# Mutations in a minibinder against putative enoyl-CoA hydratase 1

The target is putative enoyl-CoA hydratase 1 from Alphaproteobacteria, possibly a single domain of it.

Target sequence: MRIDAKDLPTLVGKDLGTTNWVSIDQELINRFADVTNDHQWIHVDVDRAKREYGGTTIAHGFLTLSLMSAMSYELLQIDGIKNGINYGFDKLRFTGAVPPDSRVRMKAKMLSVEAKDNSYRFKRECFVELEGHEKPVIVAEWITMVYV

Starting binder: GEIEARIADAEEDIAEARQDMVDLYADKGKQLQRLAEAAEELFKKYGKDNPEAREKVREAFGKLETVTFFSRLMIESQIAAAQAEIARLRAQL

Structure prediction before any mutation:
Amino acid sequence: MRIDAKDLPTLVGKDLGTTNWVSIDQELINRFADVTNDHQWIHVDVDRAKREYGGTTIAHGFLTLSLMSAMSYELLQIDGIKNGINYGFDKLRFTGAVPPDSRVRMKAKMLSVEAKDNSYRFKRECFVELEGHEKPVIVAEWITMVYV
Amino acid sequence: GEIEARIADAEEDIAEARQDMVDLYADKGKQLQRLAEAAEELFKKYGKDNPEAREKVREAFGKLETVTFFSRLMIESQIAAAQAEIARLRAQL
């Protein structure tokens, strides 16, 4: 969806859609571990995960969260802005684990838009879904500021 | 005032997390049924003694085990943290 910033208030209460699937494999998880220096064995030690509980590693929750940034451009592109700020979250919960060799996607709904002199502050209800599962792995209320 | 509002927020978080737990086990049940059906089809097609078919089935159940195990721990941790916050806030009243 492409919209001019001045028309953002018309989206309040509307479904913004669902993104395409994004694949998460062990190589991606390992690279995120390197970038963040978070090498907890539950993320990177495949053999130990099999031995200790008969399963797989899991992606870092922050890896899954970080993917929301790029995914959001599939749902909403805003014209007529000078810049934007990823402001924060009113709510963020990690509600499920993401194993390697799976896919995630995001769906979003516009909850609110506050218009000020030269800016719009909007909040999206976001769910990150794991392919094949009805329950989301992230539930969030994500706040963005855009300046016109 | 502000302390009571923060308690109410934490109580809401607990209620949401408890619903998430209900949803987790409902999802697990559906996934187990789907996996059992997929495994049955795979064994019918290639034979139950086929090593590649057995490994694919084992991997699929391993993924579900991982999702269920860690998702439950995440939800339980959220409940425990909110309960501790409520206890701390009530001590200030």

All structures and effects on binding described here come from calculation, and none has been measured.

## Positions along the binder's first helix

The first mutant changes lysine 44 to alanine, at a binder position with no steady target contact. Predicted affinity is essentially unchanged, so the starting design remains the incumbent, the best design so far and the basis for the next mutant. Ala44 also stays clear of the target. Binder Gln78 gains a hydrogen bond to target Arg93, with no evident benefit.

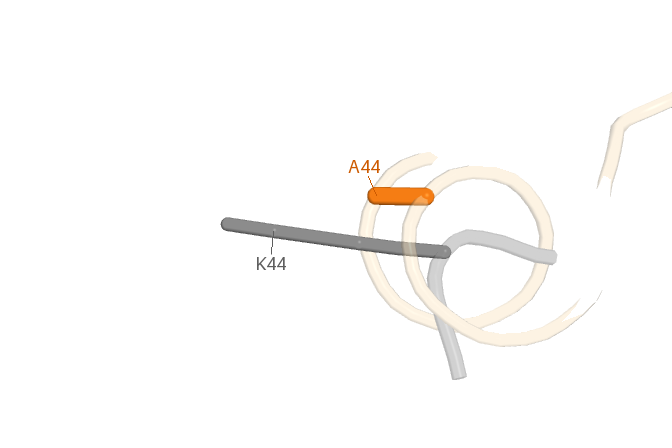
Lysine 44 to alanine, with no target residue near enough to draw; close-ups show the old side chain in gray, the new in orange and target residues in blue. Each close-up shows one of several predicted models, with close polar atoms joined by dashes; the text goes by what most predictions agree on, which may be fewer bonds.

The next mutant combines arginine 6 to glutamate with lysine 45 to glutamate, replacing residues that have no lasting hold on the target. It is predicted to bind more tightly and becomes the incumbent. Neither glutamate engages the target, but binder Ser71 now rests against target Gly96 and binder Gln78 hydrogen-bonds to target Arg93, while some other contacts lapse. The more negative overall charge may help, although neither mutation can be credited alone.

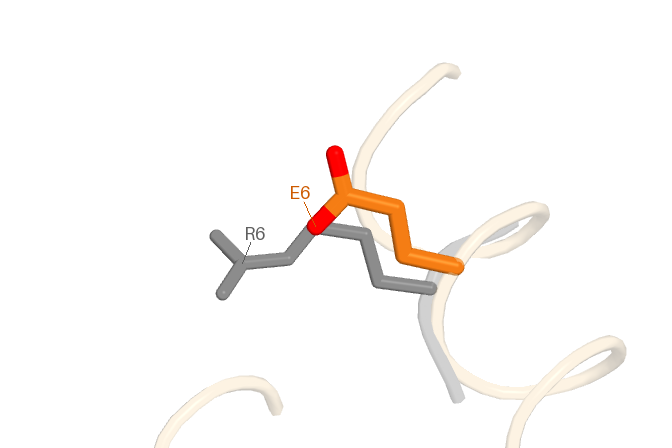
Arginine 6 to glutamate, with no target residue close enough to be drawn.

Arginine 34 to alanine removes a binder side chain that hydrogen-bonds to the backbone of target Gly132. The calculation rates the mutant about level with the incumbent, which is retained. Ala34 makes no stable contact, suggesting that this hydrogen bond is dispensable.

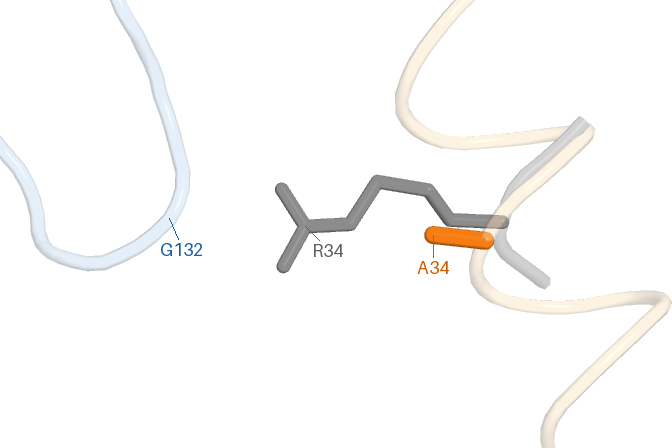
Arginine 34 to alanine, beside target Gly132.

## The second helix and neighboring polar contacts

Lysine 63 to phenylalanine and phenylalanine 70 to tyrosine are introduced together in the second helix. Binder Lys63 lies against target Pro99 and hydrogen-bonds to the backbone of Asp101, while binder Phe70 sits among target Ile42, Tyr53 and Ile58. The mutant is far less likely to bind, by the model, and is discarded. It cannot be placed reliably on the target, so its contacts are unknown. Phe63 cannot supply lysine's hydrogen bond, and Tyr70 may bring a hydroxyl into nonpolar surroundings; either or both could be responsible.

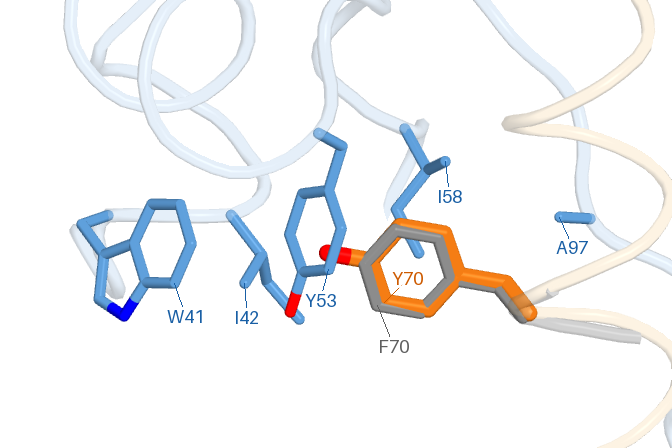
Phenylalanine 70 to tyrosine, with target Trp41, Ile42, Tyr53, Ile58 and Ala97.

Isoleucine 75 to lysine alters a binder residue that only grazes target Thr95 and Lys135. Predicted affinity falls, and the isoleucine stays. Lys75 finds no steady partner. Binder Asp20 switches its salt bridge from target Arg93 to Lys135, and binder Glu16 and Leu24 lose target Lys91 and Lys135, respectively. A long, charged side chain may unsettle the way the first helix meets these basic residues.

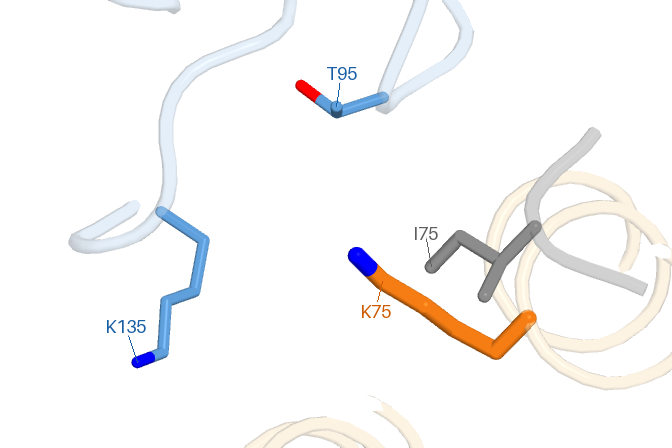
Isoleucine 75 to lysine, near target Thr95 and Lys135.

Arginine 34 to glutamine returns to the binder residue that bonds to the backbone of target Gly132. This mutant is predicted to bind more weakly and is set aside. Gln34 does not keep the bond, while binder Thr66 gains one to target Thr56. Since alanine gave up the same bond without apparent cost, the contacts do not explain the decline.

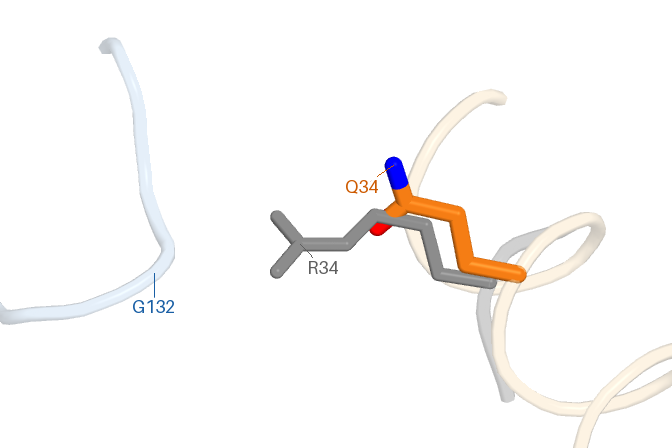
Arginine 34 to glutamine, beside target Gly132.

Valine 67 to alanine shortens a binder side chain nestled against target Pro99 and Leu130. The mutation is predicted to destabilize the complex greatly, so the valine is kept. Ala67 merely brushes target Ala97 and Pro99, and binder Ser71 loses its contact with target Gly96. Valine's branched side chain probably fills a hydrophobic space that a methyl group leaves partly empty.

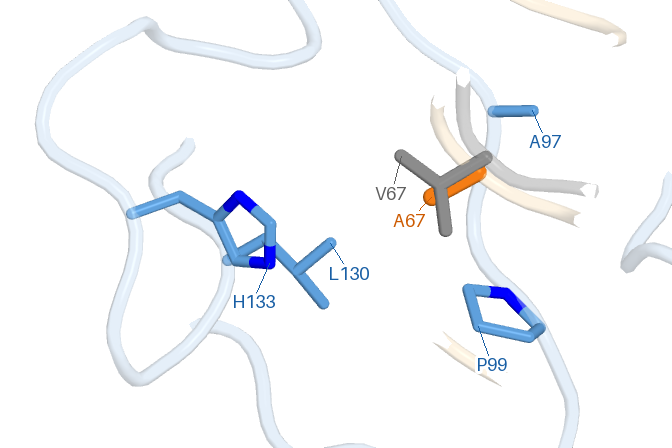
Valine 67 to alanine, with target Ala97, Pro99, Leu130 and His133.

Lysine 30 to arginine is paired with glutamine 78 to valine. Binder Lys30 lies along target Glu134 in a salt bridge, and binder Gln78 leans on target Arg93, hydrogen-bonding to it and to the backbone of Phe94. The pair is disfavored by the calculation and is not carried forward. Arg30 preserves the salt bridge, whereas Val78 has no steady contact. Losing the glutamine's hydrogen bonds is a plausible cause, but the mutations are not tested separately.

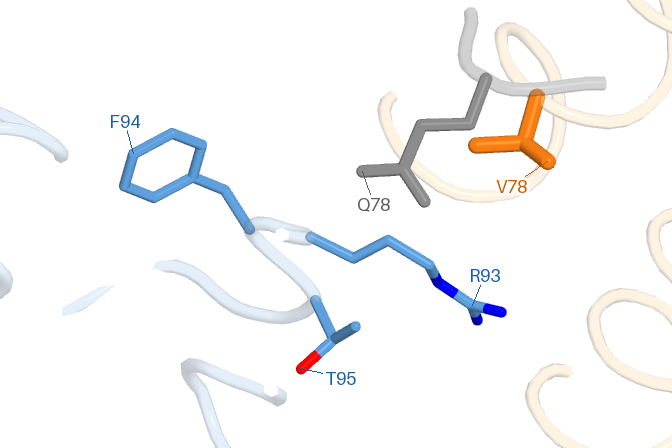
Glutamine 78 to valine, with target Arg93, Phe94 and Thr95.

## Around target Tyr53 and residues 93 to 97

Glutamate 65 to phenylalanine replaces a second-helix residue that has no regular partner on the target. Predicted affinity rises, and this mutant becomes the incumbent. Phe65 settles against target Tyr53, which binder Phe70 also touches. Binder Thr66 regains a hydrogen bond to target Thr56, and binder Val67 again meets target His133. The new ring probably helps by burying more of the tyrosine and extending the hydrophobic interface.

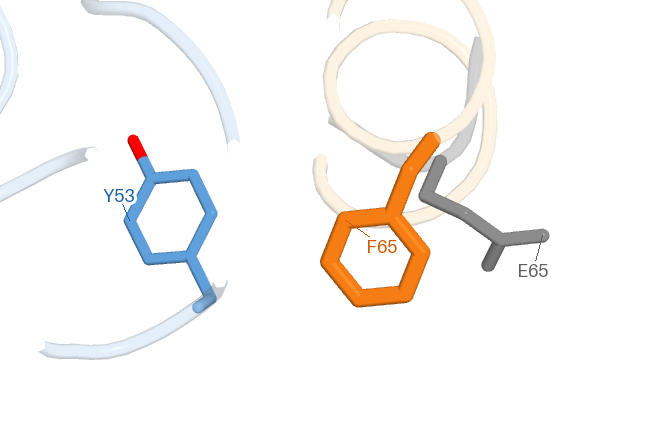
Glutamate 65 to phenylalanine, beside target Tyr53.

Alanine 15 to arginine accompanies methionine 74 to glutamate. Binder Ala15 has no steady target contact, while binder Met74 lies across target Phe94, Gly96 and Ala97. The model finds the mutant much less likely to bind, and it is dropped. Arg15 remains unengaged, Glu74 scarcely reaches target Phe94, and binder Glu16 and Asp20 lose their salt bridges. A carboxylate probably suits the methionine's nonpolar site poorly, though a contribution from Arg15 cannot be excluded.

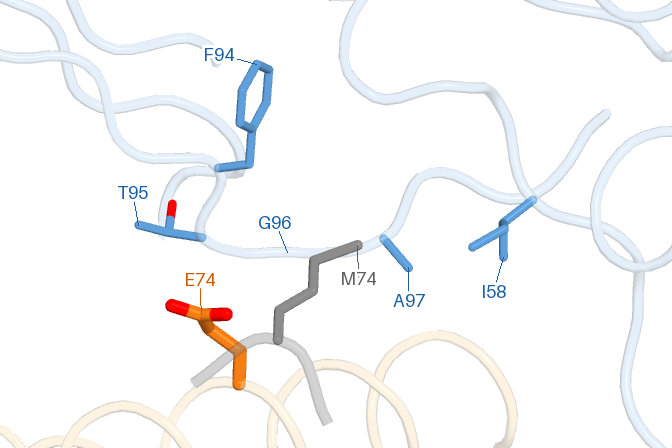
Methionine 74 to glutamate, with target Ile58, Phe94, Thr95, Gly96 and Ala97.

Isoleucine 75 to tyrosine revisits a binder residue that, in this incumbent, only skims target Thr95. Predicted affinity falls sharply, and the incumbent stands. Tyr75 presses against Thr95 and hydrogen-bonds to its backbone, but binder Asp20, Leu24 and Asp27 lose contacts with target Arg93, Lys135 and His133, respectively. Asp27 also comes close to the like charge of target Glu134. As with lysine, a longer side chain here appears to disturb the first helix's contacts.

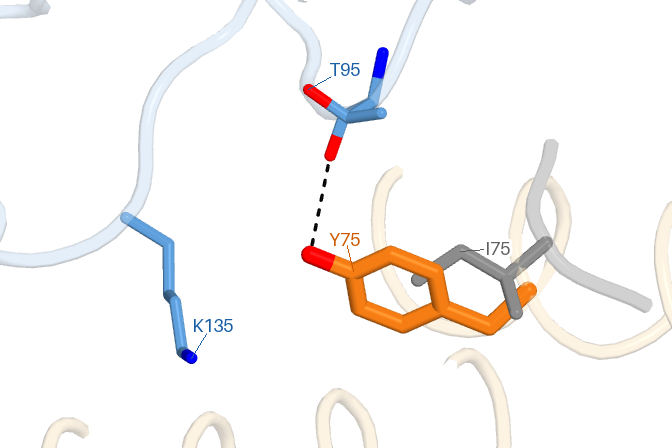
Isoleucine 75 to tyrosine, near target Thr95 and Lys135.

Methionine 74 to asparagine changes, on its own, the binder residue covering target Phe94, Gly96 and Ala97. The mutant is predicted to bind far more weakly and is rejected. Asn74 touches target Thr95 and hydrogen-bonds to the backbone of Phe94 and Thr95, while binder Ser71 and Gln78 lose their bonds to the target backbone. Together with the glutamate mutant, this suggests that polar groups cannot replace methionine's long, flexible, hydrophobic side chain.

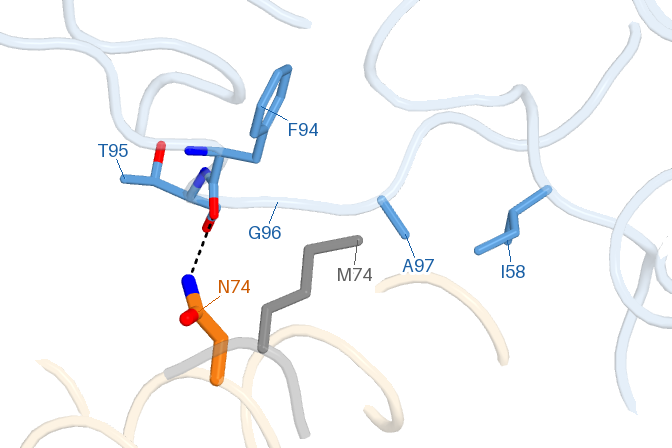
Methionine 74 to asparagine, with target Ile58, Phe94, Thr95, Gly96 and Ala97.

Aspartate 20 to glutamate lengthens a first-helix residue that forms a salt bridge with target Arg93. By the model the mutant is less likely to bind, so the aspartate remains. Glu20 rests against target Thr95 and no longer makes the bridge. The charge is the same, but the extra methylene apparently carries it out of position.

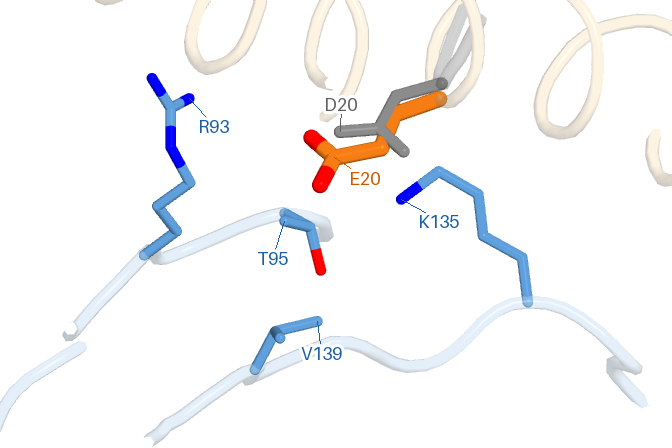
Aspartate 20 to glutamate, with target Arg93, Thr95, Lys135 and Val139.

## Positions in and around the binder's contact face

Lysine 28 to tyrosine changes a first-helix residue with no steady target contact. The mutation is favored by the calculation and passes into the new incumbent. Tyr28 does not engage the target either. Elsewhere, binder Glu55 gains a salt bridge with target Lys50, and binder Thr66 loses a hydrogen bond to target Thr56. Any effect is presumably indirect, perhaps through the binder's own packing or charge, and the contacts do not settle it.

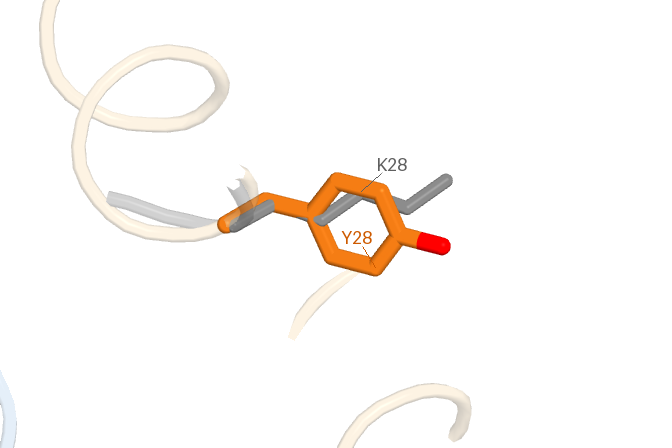
Lysine 28 to tyrosine, with no target residue close enough to be drawn.

Serine 71 to phenylalanine enlarges a binder residue that sits against target Gly96 and hydrogen-bonds to the backbone of Ala97. The change is predicted to destabilize the complex and is not kept. Phe71 reaches target Thr95, Gly96, His133 and Lys135, but the hydrogen bond is gone, as are the salt bridges from binder Glu16 and Asp20 to target Lys91 and Arg93. The ring probably shifts the binder at a place where a small side chain allows close approach.

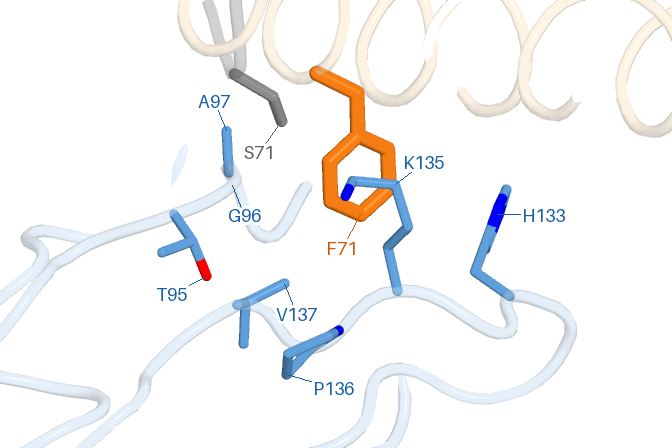
Serine 71 to phenylalanine, with target Thr95, Gly96, Ala97, His133, Lys135, Pro136 and Val137.

Leucine 64 to arginine replaces a binder residue in only glancing contact with target His133. The calculation strongly disfavors the mutant, and the leucine is retained. Arg64 lies against His133 and hydrogen-bonds to it and to the backbone of Gly132. However, binder Gln31 loses its packing against His133, and binder Leu24 and Glu55 lose target Lys135 and Lys50, respectively. The arginine may compete with the first helix for a loop that is already well engaged.

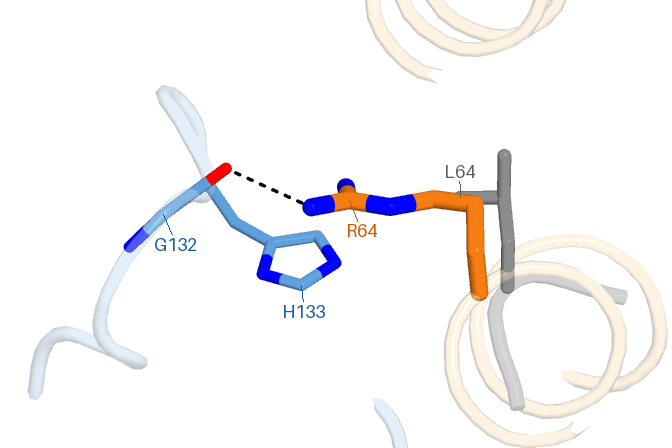
Leucine 64 to arginine, with target Gly132 and His133.

## The interface as a whole

The best design carries arginine 6 to glutamate, lysine 28 to tyrosine, lysine 45 to glutamate and glutamate 65 to phenylalanine. It is predicted to bind far more tightly than the starting design, and its interface is modelled with confidence.

Final binder: GEIEAEIADAEEDIAEARQDMVDLYADYGKQLQRLAEAAEELFKEYGKDNPEAREKVREAFGKLFTVTFFSRLMIESQIAAAQAEIARLRAQL

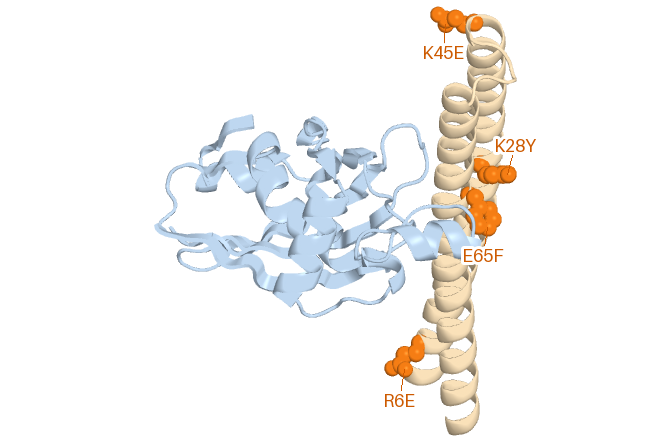
The final complex, with the target in pale blue, the binder in pale orange and side chains that differ from the start as orange spheres.

The predictions favor a hydrophobic center on the binder's second helix: a branched Val67 against target Pro99, Leu130 and His133, a long Met74 across target Phe94, Gly96 and Ala97, and aromatic Phe65 and Phe70 against target Tyr53. Between these, binder position 71 appears to need a small side chain that can hydrogen-bond to the backbone of target Ala97. Binder Lys63, Thr66 and Gln78 also bond to the target backbone, although their individual worth is untested.

On the first helix, the favored designs present acidic Glu16 and the shorter Asp20 to target Lys91 and Arg93. Binder Leu24, Asp27, Lys30 and Gln31 line the target loop from Gly132 to Lys135, with Lys30 pairing with Glu134. Binder Arg34 can give way to alanine, though glutamine is disfavored.

The predictions argue against shrinking binder position 67, making 74 polar, lengthening 20, or placing long or bulky side chains at 64, 71 and 75. New contacts at established sites repeatedly come at the expense of existing ones. The favored mutations instead fall at positions that had no steady target contact, leaving the center of the interface intact.